# Reading a nanobody interface around an exposed tryptophan

The most distinctive feature of this site is a tryptophan, a large, flat, greasy side chain that a binder can cover. It sits on a helix of the target, Proteic killer suppression protein, and the binder is a nanobody that reaches the site with its three variable loops (CDRs). The structures are computed models, and every reported effect on binding comes from a computational interface score, not from an experiment.

Target sequence: MIISITHKGLRQFWENDDPSLLPTAYIEKIRRILYLLNHQSPLRELQLLRRYRLHRLTGNLEDYWSLHITPNYRIIFRIVDDDVHLVNFLDYHNKKSKL

Starting nanobody: QVQLVESGGGVVQTGDSLMLSCTVSGHTSSVRFMGWFRQTPRKQREFVAAITRSFGLTIYGNSVKGRFTVSRDNAKNMVYLRMNSLKPEDTAVYFCAVLRGGTREDLVRGRGVYWGQGTQVTVSS

The predicted pose of the binder on its target:
């Protein structure tokens, strides 16, 4: 279940059904990801869907998971006992390293 | 425009349960929130409960939290209010409501909200 969202655009979409701060072409994919993150068993559901490339992060983002939307767009989050925290949307456009 | 049609009101006893239904029709694609307000003759409309269309997140007024449950059926464009442990203080006209744009705060304050005709709920002691 989703407990917290740190990204303003994702939070507006989740709480107010307002996708206006998210990339238009990917609204439906982001909607599906948020729906799955709010499931009873989010990791189990997401692991079955290879296109999201679910994986753990290391280093400063230890305990975070990453989901692939595009080469430049990712959703990351922490999870404790199926509760999903600190959901964030990352845009790597014009960045040199990706997660 | 949207059209809102409520049903399920009536007269019940203290401690009873009742379920209200609302059909939402017309230009529904931009609806963000669906929910319920209530009004007695001498008071302003009070926010009761709402649900977000896409993710089904629920919001409750303090006076009904834990007793009332809001739900929706997006395929039928319907919103429901299940009212448990009814009290005489719950006696009011209940209005179906939608908000097409704006925020949670706009909804709770009744800003920009589309209203139904209302349905009477009367709770006898």
């Amino acid at each position: 279940m989703i407990i917290s969202i740190t990204h303003k655009g994702l939070r507006q979409f989740w709480e107010n059904d307002d996708p206006s701060l998210l990339p238009t072409a990917y609204i439906e994919k982001i909607r599906r990801i948020l729906y799955l993150l709010n499931h009873q068993s989010p990791l189990r559901e997401l692991q079955l869907l290879r296109r999201y490339r679910l994986h753990r992060l290391t280093g400063n983002l230890e305990d975070y998971w990453s989901l692939h939307i595009t080469p430049n767009y990712r959703i990351i989050f922490r999870i404790v006992d199926d509760d999903v925290h600190l959901v964030n949307f990352l845009d790597y456009h014009n960045k040199k390293s990706k997660l | 425009q949207v059209q809102l049609v409520e049903s399920g009101g009536g007269v019940v006893q203290t401690g009873d349960s009742l379920m209200l239904s609302c059909t939402v029709s017309g230009h529904t694609s931009s609806v963000r929130f669906m929910g319920w307000f209530r009004q007695t003759p001498r008071k302003q409309r009070e926010f009761v409960a709402a649900i977000t269309r896409s993710f089904g997140l629920t919001i409750y007024g303090n006076s009904v939290k834990g007793r009332f449950t809001v739900s929706r059926d997006n395929a039928k464009n319907m919103v429901y209010l299940r009212m448990n442990s009814l009290k005489p203080e719950d006696t009011a006209v209940y209005f179906c409501a939608v908000l097409r744009g704006g925020t949670r705060e706009d909804l709770v304050r009744g800003r920009g909200v589309y209203w139904g005709q209302g349905t009477q709920v009367t709770v006898s002691s």

Residues are numbered sequentially along each chain, not by an antibody scheme.

## The starting interface

The tryptophan is the target's Trp14. Beside it on the same helix are Phe13, Glu15 and Asn16, and the chain then runs into a loop carrying two acids, Asp17 and Asp18. Arg31, Leu34, Tyr35 and Asn38 are also helical. The site therefore offers a greasy patch next to a negatively charged edge.

In the modelled starting complex, the binder's CDR2 covers the greasy part. Its Phe55 lies against the target's Phe13, Trp14, Arg31 and Leu34, its Leu57 against Trp14, and its Ser54 hydrogen-bonds to Asp17 and Arg31. From CDR1, Arg32 contacts both aspartates and forms a salt bridge with Asp18, while Phe33 rests on Asn16. From CDR3, Thr103 also touches Asn16, and the backbone of Arg104 hydrogen-bonds to it. This design is the first incumbent, the one a new candidate must beat.

## CDR1 and CDR2 across the site

The first candidate carries four mutations: Arg32 to Lys, Phe33 to Asp, Ser54 to Ala and Leu57 to Thr. It is strongly disfavored by the calculation, and the incumbent stays. The old residues held Asp18, Asn16, Asp17, Arg31 and Trp14 between them; for the new ones the model offers no placement reliable enough to read contacts from. One plausible contributor is Asp33, which brings a negative charge to a site that already has two aspartates. With four changes at once, though, no single one can be blamed.

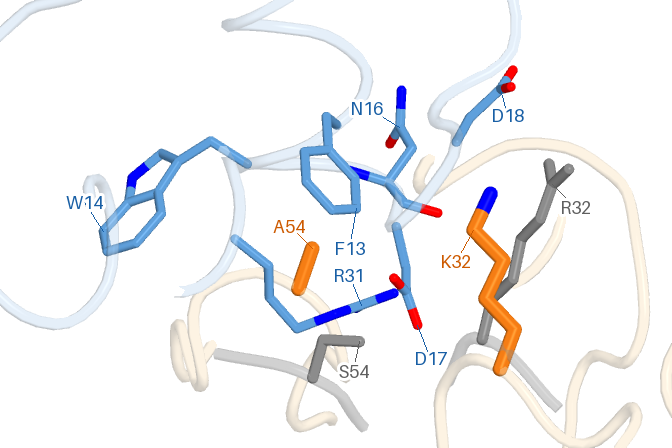
Close-up of Arg32 to Lys and Ser54 to Ala laid onto the earlier design's pose, with old side chains in gray, new ones in orange and the target's Trp14, Asn16, Asp17, Asp18 and Arg31 among the residues in blue. These views use one predicted model apiece and draw its polar contacts as dashes; only those that persist from model to model count as bonds in the text.

Next come Phe33 to Ala, Phe55 to Met, Leu57 to Phe and Arg104 to Leu, made on the same starting design. By the model, this candidate is far less likely to bind than the incumbent, which is kept. Phe55 had covered Phe13, Trp14, Arg31 and Leu34, and Phe33 had rested on Asn16; no dependable new contacts replace them. Ala33 is much smaller than phenylalanine, so lost packing may be part of the story. The four effects cannot be separated.

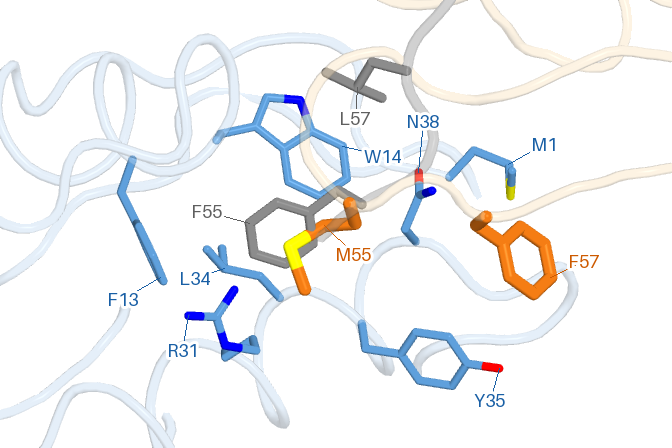
Close-up of Phe55 to Met and Leu57 to Phe, with the target's Phe13, Trp14, Arg31 and Leu34 among the residues drawn.

## Phe55 and its neighbors

A single mutation follows, Phe55 to Trp. The calculation disfavors it heavily, and the incumbent is unchanged. Here the result belongs to one position: the phenylalanine touched four target residues, while the tryptophan leaves the binder without a confident placement. Since both side chains are aromatic and greasy, the likeliest difference is size, with the bulkier ring perhaps not fitting where the smaller one did.

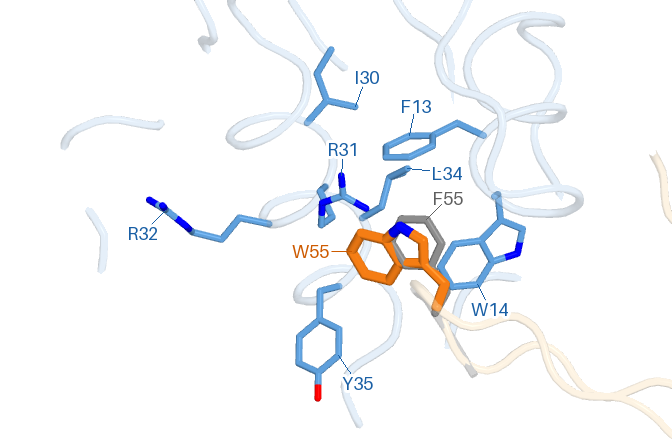
Close-up of Phe55 to Trp laid onto the earlier design's pose, with the target's Phe13, Trp14, Arg31 and Leu34 among the residues drawn.

Another candidate leaves Phe55 alone and changes what surrounds it: Ser54 to Asp, Leu57 to Lys, Thr103 to Lys and Arg104 to Tyr. It is far less likely to bind, by the model, so the starting design remains the incumbent. Ser54 had hydrogen-bonded to the target's Asp17 and Arg31, and Leu57 had covered Trp14; neither replacement has a contact that can be trusted. Asp54 could in principle attract Arg31, but it would also repel Asp17, which may hurt. The combination does not say how much.

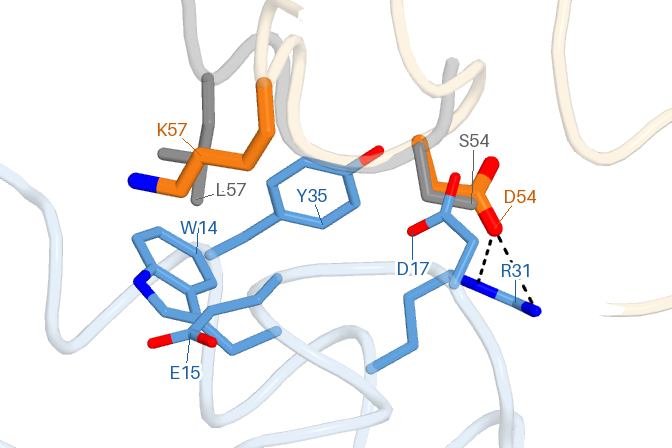
Close-up of Ser54 to Asp and Leu57 to Lys, with the target's Trp14, Glu15, Asp17, Arg31 and Tyr35.

## The aspartate edge

Arg32 to His is tested by itself. Strongly disfavored by the calculation, it is not carried forward. Arginine had touched Asp17 and Asp18 and made a salt bridge with the latter; with histidine, no trustworthy contacts can be read. Histidine is shorter and mostly uncharged at neutral pH, so a weakened attraction to the aspartates is a reasonable inference. Because nothing else changes, the predicted loss can be tied to position 32.

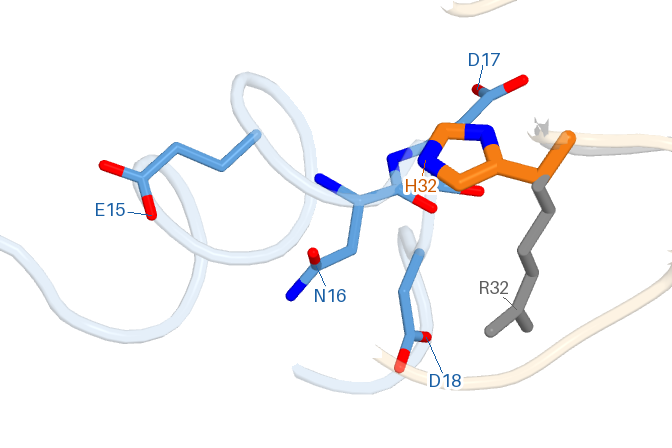
Close-up of Arg32 to His laid onto the earlier design's pose, with the target's Glu15, Asn16, Asp17 and Asp18.

The next candidate keeps Arg32 and combines Phe55 to Tyr, Leu57 to Tyr, Thr103 to Asn and Arg104 to Lys. The model rates it far less likely to bind, and the incumbent stands. The original residues covered the target's Trp14 and its neighbors and touched Asn16, and none of those contacts can be confirmed now. Tyr55 differs from phenylalanine only by a hydroxyl, which might be unwelcome on a greasy surface, but three other mutations share the result.

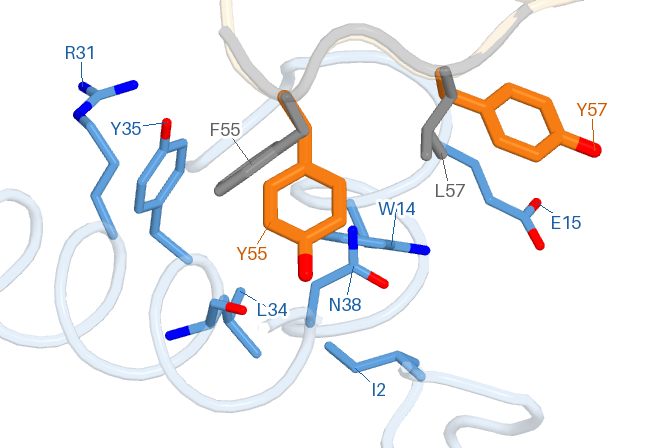
Close-up of Phe55 to Tyr and Leu57 to Tyr laid onto the earlier design's pose, with the target's Trp14, Arg31, Leu34 and Tyr35 among the residues drawn.

Arg32 to Lys and Phe33 to Asp then return, this time with Ser54 to Asn and Leu57 to Val. The calculation again disfavors the candidate by a wide margin, leaving the incumbent in place. The salt bridge to Asp18, the contact with Asn16 and the hydrogen bonds to Asp17 and Arg31 all lack a reliable successor. Asp33 is again a suspect because of its negative charge near the target's acids. Lysine keeps the positive charge of Arg32, so its own contribution is unclear.

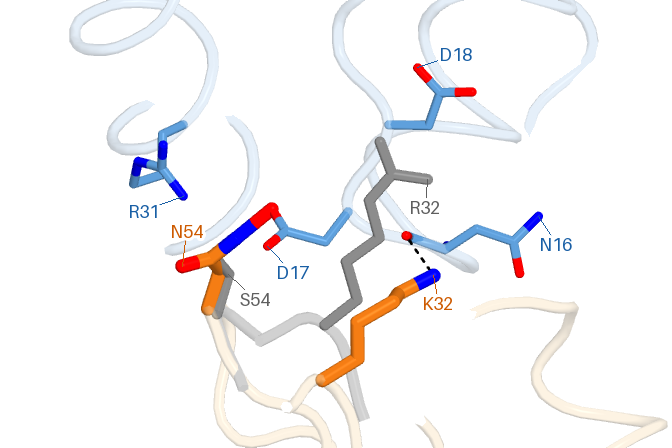
Close-up of Ser54 to Asn and Arg32 to Lys, with the target's Asn16, Asp17, Asp18 and Arg31.

Arg32 to Lys appears once more, now with Thr52 to Pro, Arg53 to Tyr and Phe55 to Pro. This candidate is far less likely to bind, by the model, and the incumbent holds. Thr52 and Arg53 had only marginal contact with the target's Glu15 and Asp17, whereas Phe55 had broad contact. Proline is smaller than phenylalanine and not aromatic, so it may cover the greasy patch poorly. That remains a guess about a group of four.

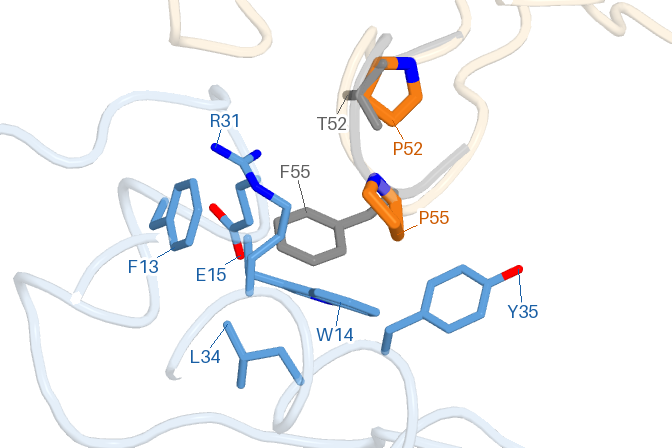
Close-up of Phe55 to Pro and Thr52 to Pro laid onto the earlier design's pose, with the target's Phe13, Trp14, Glu15, Arg31 and Leu34 among the residues drawn.

A different mixture follows: Val31 to Arg, Thr52 to Gln, Leu57 to Ile and Thr103 to Leu. It too is strongly disfavored by the calculation and is set aside. Val31 and Thr52 had only grazed the target's Asp17 and Glu15, while Leu57 had covered Trp14 and Thr103 had rested on Asn16. At position 103 a purely greasy leucine now faces a polar residue, a possible mismatch. The contacts do not settle which mutation matters.

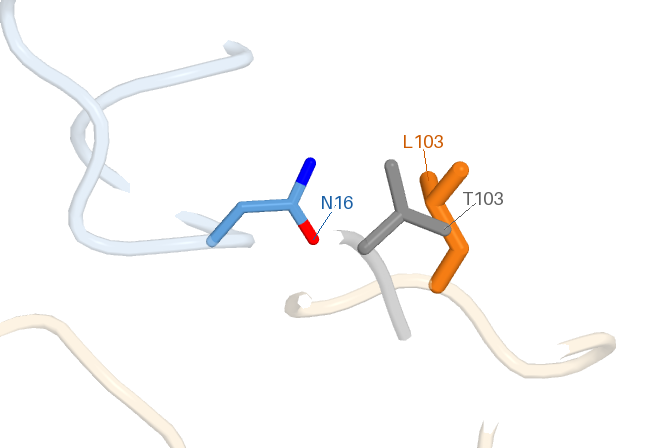
Close-up of Thr103 to Leu laid onto the earlier design's pose, with the target's Asn16.

## The greasy patch of Phe13, Trp14 and Leu34

Phe55 to Asn is another single mutation. By the model it is far less likely to bind, and Phe55 stays in the incumbent. The small, polar asparagine is a poor substitute for an aromatic ring that had covered Phe13, Trp14, Arg31 and Leu34, so loss of greasy contact is the simplest inference. As the only change, it ties the large drop to this position.

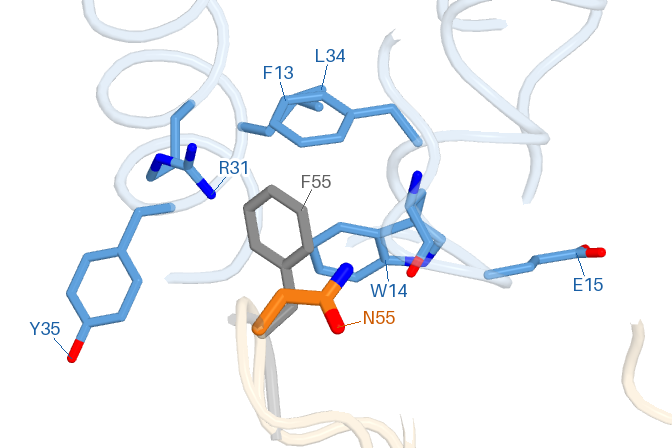
Close-up of Phe55 to Asn laid onto the earlier design's pose, with the target's Phe13, Trp14, Arg31 and Leu34 among the residues drawn.

With Phe55 kept, the next candidate has Phe33 to Leu, Ser54 to Ala, Leu57 to Phe and Arg104 to Leu. The calculation disfavors it strongly; the incumbent is unchanged. Ala54 has no hydroxyl, so its side chain cannot replace the hydrogen bonds that Ser54 made to Asp17 and Arg31. That loss may contribute, but it is not proof of what drives the whole result.

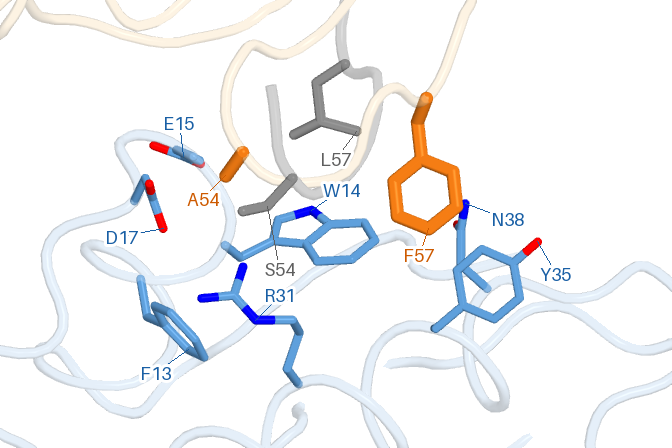
Close-up of Ser54 to Ala and Leu57 to Phe, with the target's Phe13, Trp14, Asp17 and Arg31 among the residues drawn.

Then come Arg32 to Leu, Phe55 to Tyr, Leu57 to Arg and Arg104 to Val. This candidate is much less likely to bind, by the model, and is not adopted. Arg32 had held Asp18, and Phe55 and Leu57 had covered Trp14. Leu32 carries no charge, so the salt bridge to Asp18 cannot form, a likely part of the loss, though the shares of the four mutations cannot be divided.

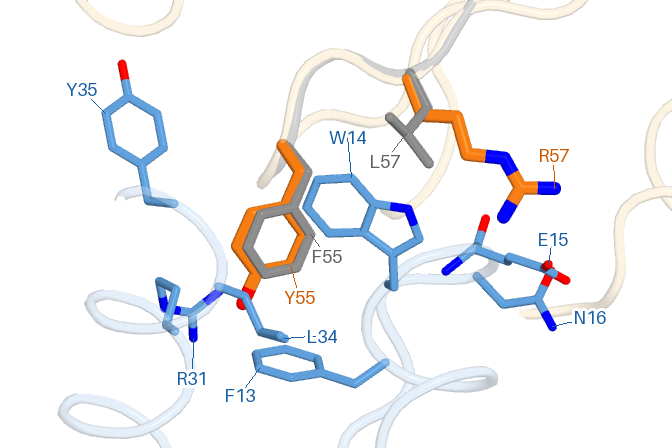
Close-up of Phe55 to Tyr and Leu57 to Arg laid onto the earlier design's pose, with the target's Phe13, Trp14, Arg31 and Leu34 among the residues drawn.

Arg32 to Thr, Thr52 to Tyr, Arg53 to His and Gly102 to Asp make up the following candidate. Once more the calculation disfavors it by a large margin, and the incumbent survives. Apart from Arg32, the replaced residues had only grazed the target, at Glu15, Asp17 and Asn16. Thr32 is uncharged and cannot form the salt bridge to Asp18, which is a plausible cause but not an isolated one.

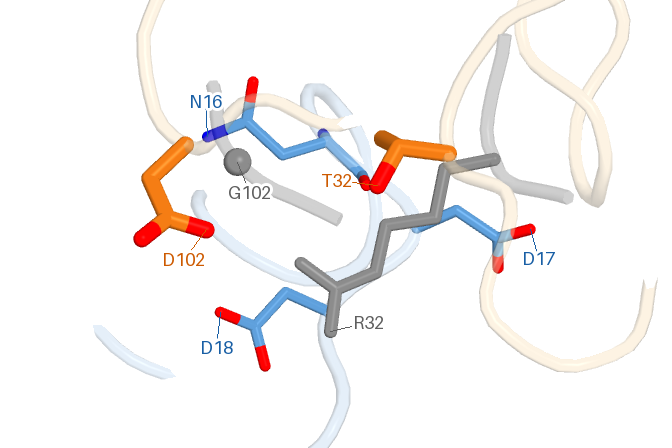
Close-up of Arg32 to Thr and Gly102 to Asp laid onto the earlier design's pose, with the target's Asn16, Asp17 and Asp18.

## The CDR2 loop beside Asp17

Thr52 to Ser is made alone. The calculation is indifferent to it, rating it about level with the incumbent, so it is not carried forward. Threonine had only a glancing contact with the target's Glu15, and serine has no lasting one. Losing so little would be expected to cost little.

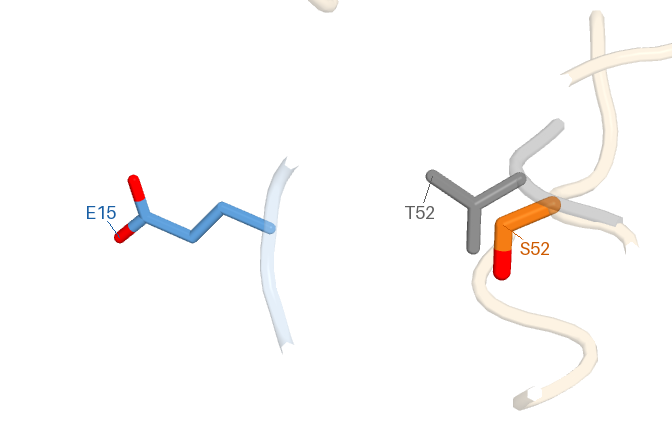
Close-up of Thr52 to Ser, with the target's Glu15.

The next candidate has Ser54 to Ala, Leu57 to Phe, Arg104 to Leu and Leu107 to Phe. It is far less likely to bind, by the model, and the starting design is still the incumbent. Leu107 had no steady contact with the target, so the known contacts at risk are those of the other three. Ala54 again lacks a hydroxyl to offer Asp17 and Arg31, which may matter, but the evidence remains shared.

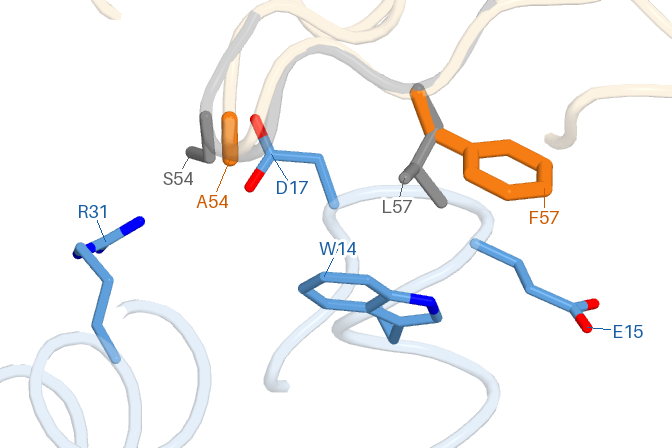
Close-up of Ser54 to Ala and Leu57 to Phe laid onto the earlier design's pose, with the target's Trp14, Glu15, Asp17 and Arg31.

Ser54 to Thr is a single mutation on the same design. It is favored by the calculation and becomes the new incumbent. Serine's hydrogen bonds to Asp17 and Arg31 give way to two with Asp17, one from the binder's backbone and one from the threonine side chain, plus packing against Arg31. Threonine keeps the hydroxyl and adds a methyl group, which may explain how it can both bond and pack.

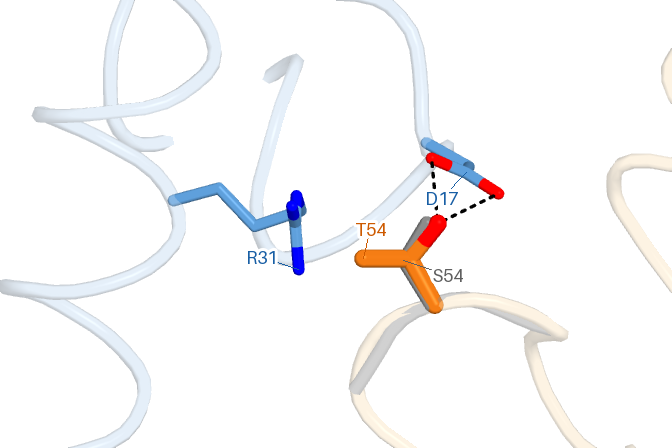
Close-up of Ser54 to Thr, with the target's Asp17 and Arg31.

Building on Thr54, the next candidate adds Val31 to Ile, Thr52 to Ser, Arg53 to Phe and Gly101 to Ser. The model finds it more likely to bind, and it replaces the incumbent. The direct contacts hardly explain why: Ile31 and Phe53 touch Asp17 as lightly as their predecessors did, and Ser52 and Ser101 make no steady contact. Thr103, itself unmutated, rests on Asn16 here, a contact absent from the incumbent just replaced but present in the starting design. Any credit belongs to the group.

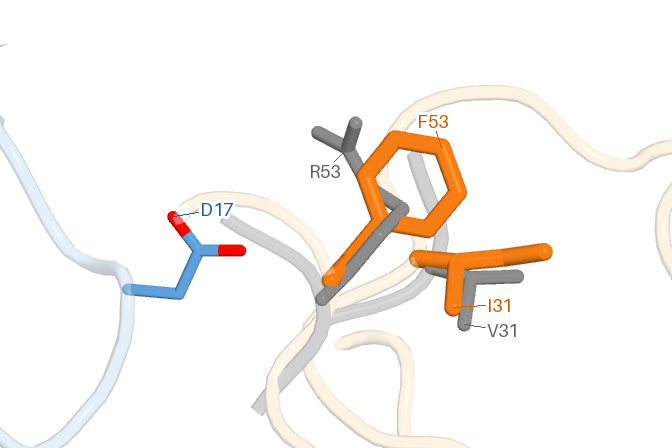
Close-up of Arg53 to Phe and Val31 to Ile, with the target's Asp17.

## The final interface

This last candidate is the best overall, and the calculation favors it by a large margin over the starting design. It differs at five positions: Ile31, Ser52, Phe53, Thr54 and Ser101. Confidence in its modelled interface is only moderate.

Final design: QVQLVESGGGVVQTGDSLMLSCTVSGHTSSIRFMGWFRQTPRKQREFVAAISFTFGLTIYGNSVKGRFTVSRDNAKNMVYLRMNSLKPEDTAVYFCAVLRSGTREDLVRGRGVYWGQGTQVTVSS

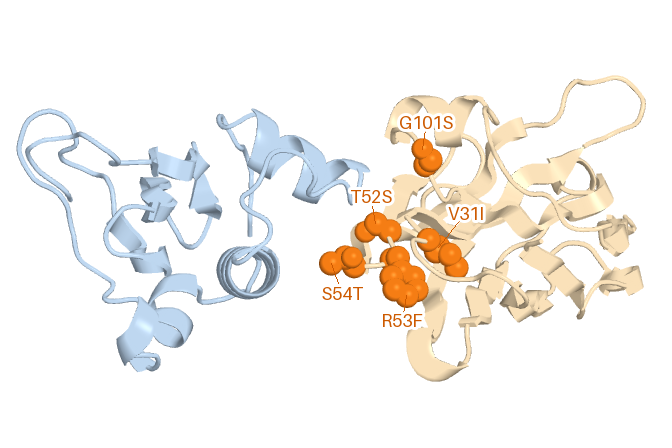
The whole final complex, with the target in pale blue, the binder in pale orange and the side chains that differ from the start as orange spheres.

## What this target wants from a binder

The clearest predicted requirement is a phenylalanine at binder position 55, over the target's Phe13, Trp14, Arg31 and Leu34. Alone, both a larger aromatic and a small polar residue are strongly disfavored; methionine, tyrosine and proline appear only in disfavored groups.

Facing Asp17 and Asp18, the predictions favor arginine at position 32. Histidine alone is strongly disfavored. Lysine, leucine and threonine fare no better, but always in company, so whether positive charge alone would suffice is open.

At position 54, the calculation favors threonine, a small side chain with a hydroxyl for Asp17 and a methyl group for packing. Alanine, aspartate and asparagine occur only in disfavored groups.

Leu57 on Trp14, and Phe33, Thr103 and Arg104 around Asn16, are kept in the best design, but no mutation there was tested alone. Keeping them is the cautious reading, not a demonstrated need. For Arg104 the hydrogen bond comes from the backbone, so the role of its side chain is especially uncertain.

Positions 31, 52, 53 and 101 sit at the margin. Serine at 52 is neutral by itself, and the gain seen with Ile31, Ser52, Phe53 and Ser101 belongs to the set. Overall, the predictions favor keeping the central contacts intact and looking for improvement in small changes around them. Avoiding added negative charge near the aspartates is a sensible precaution, though no candidate tests it alone.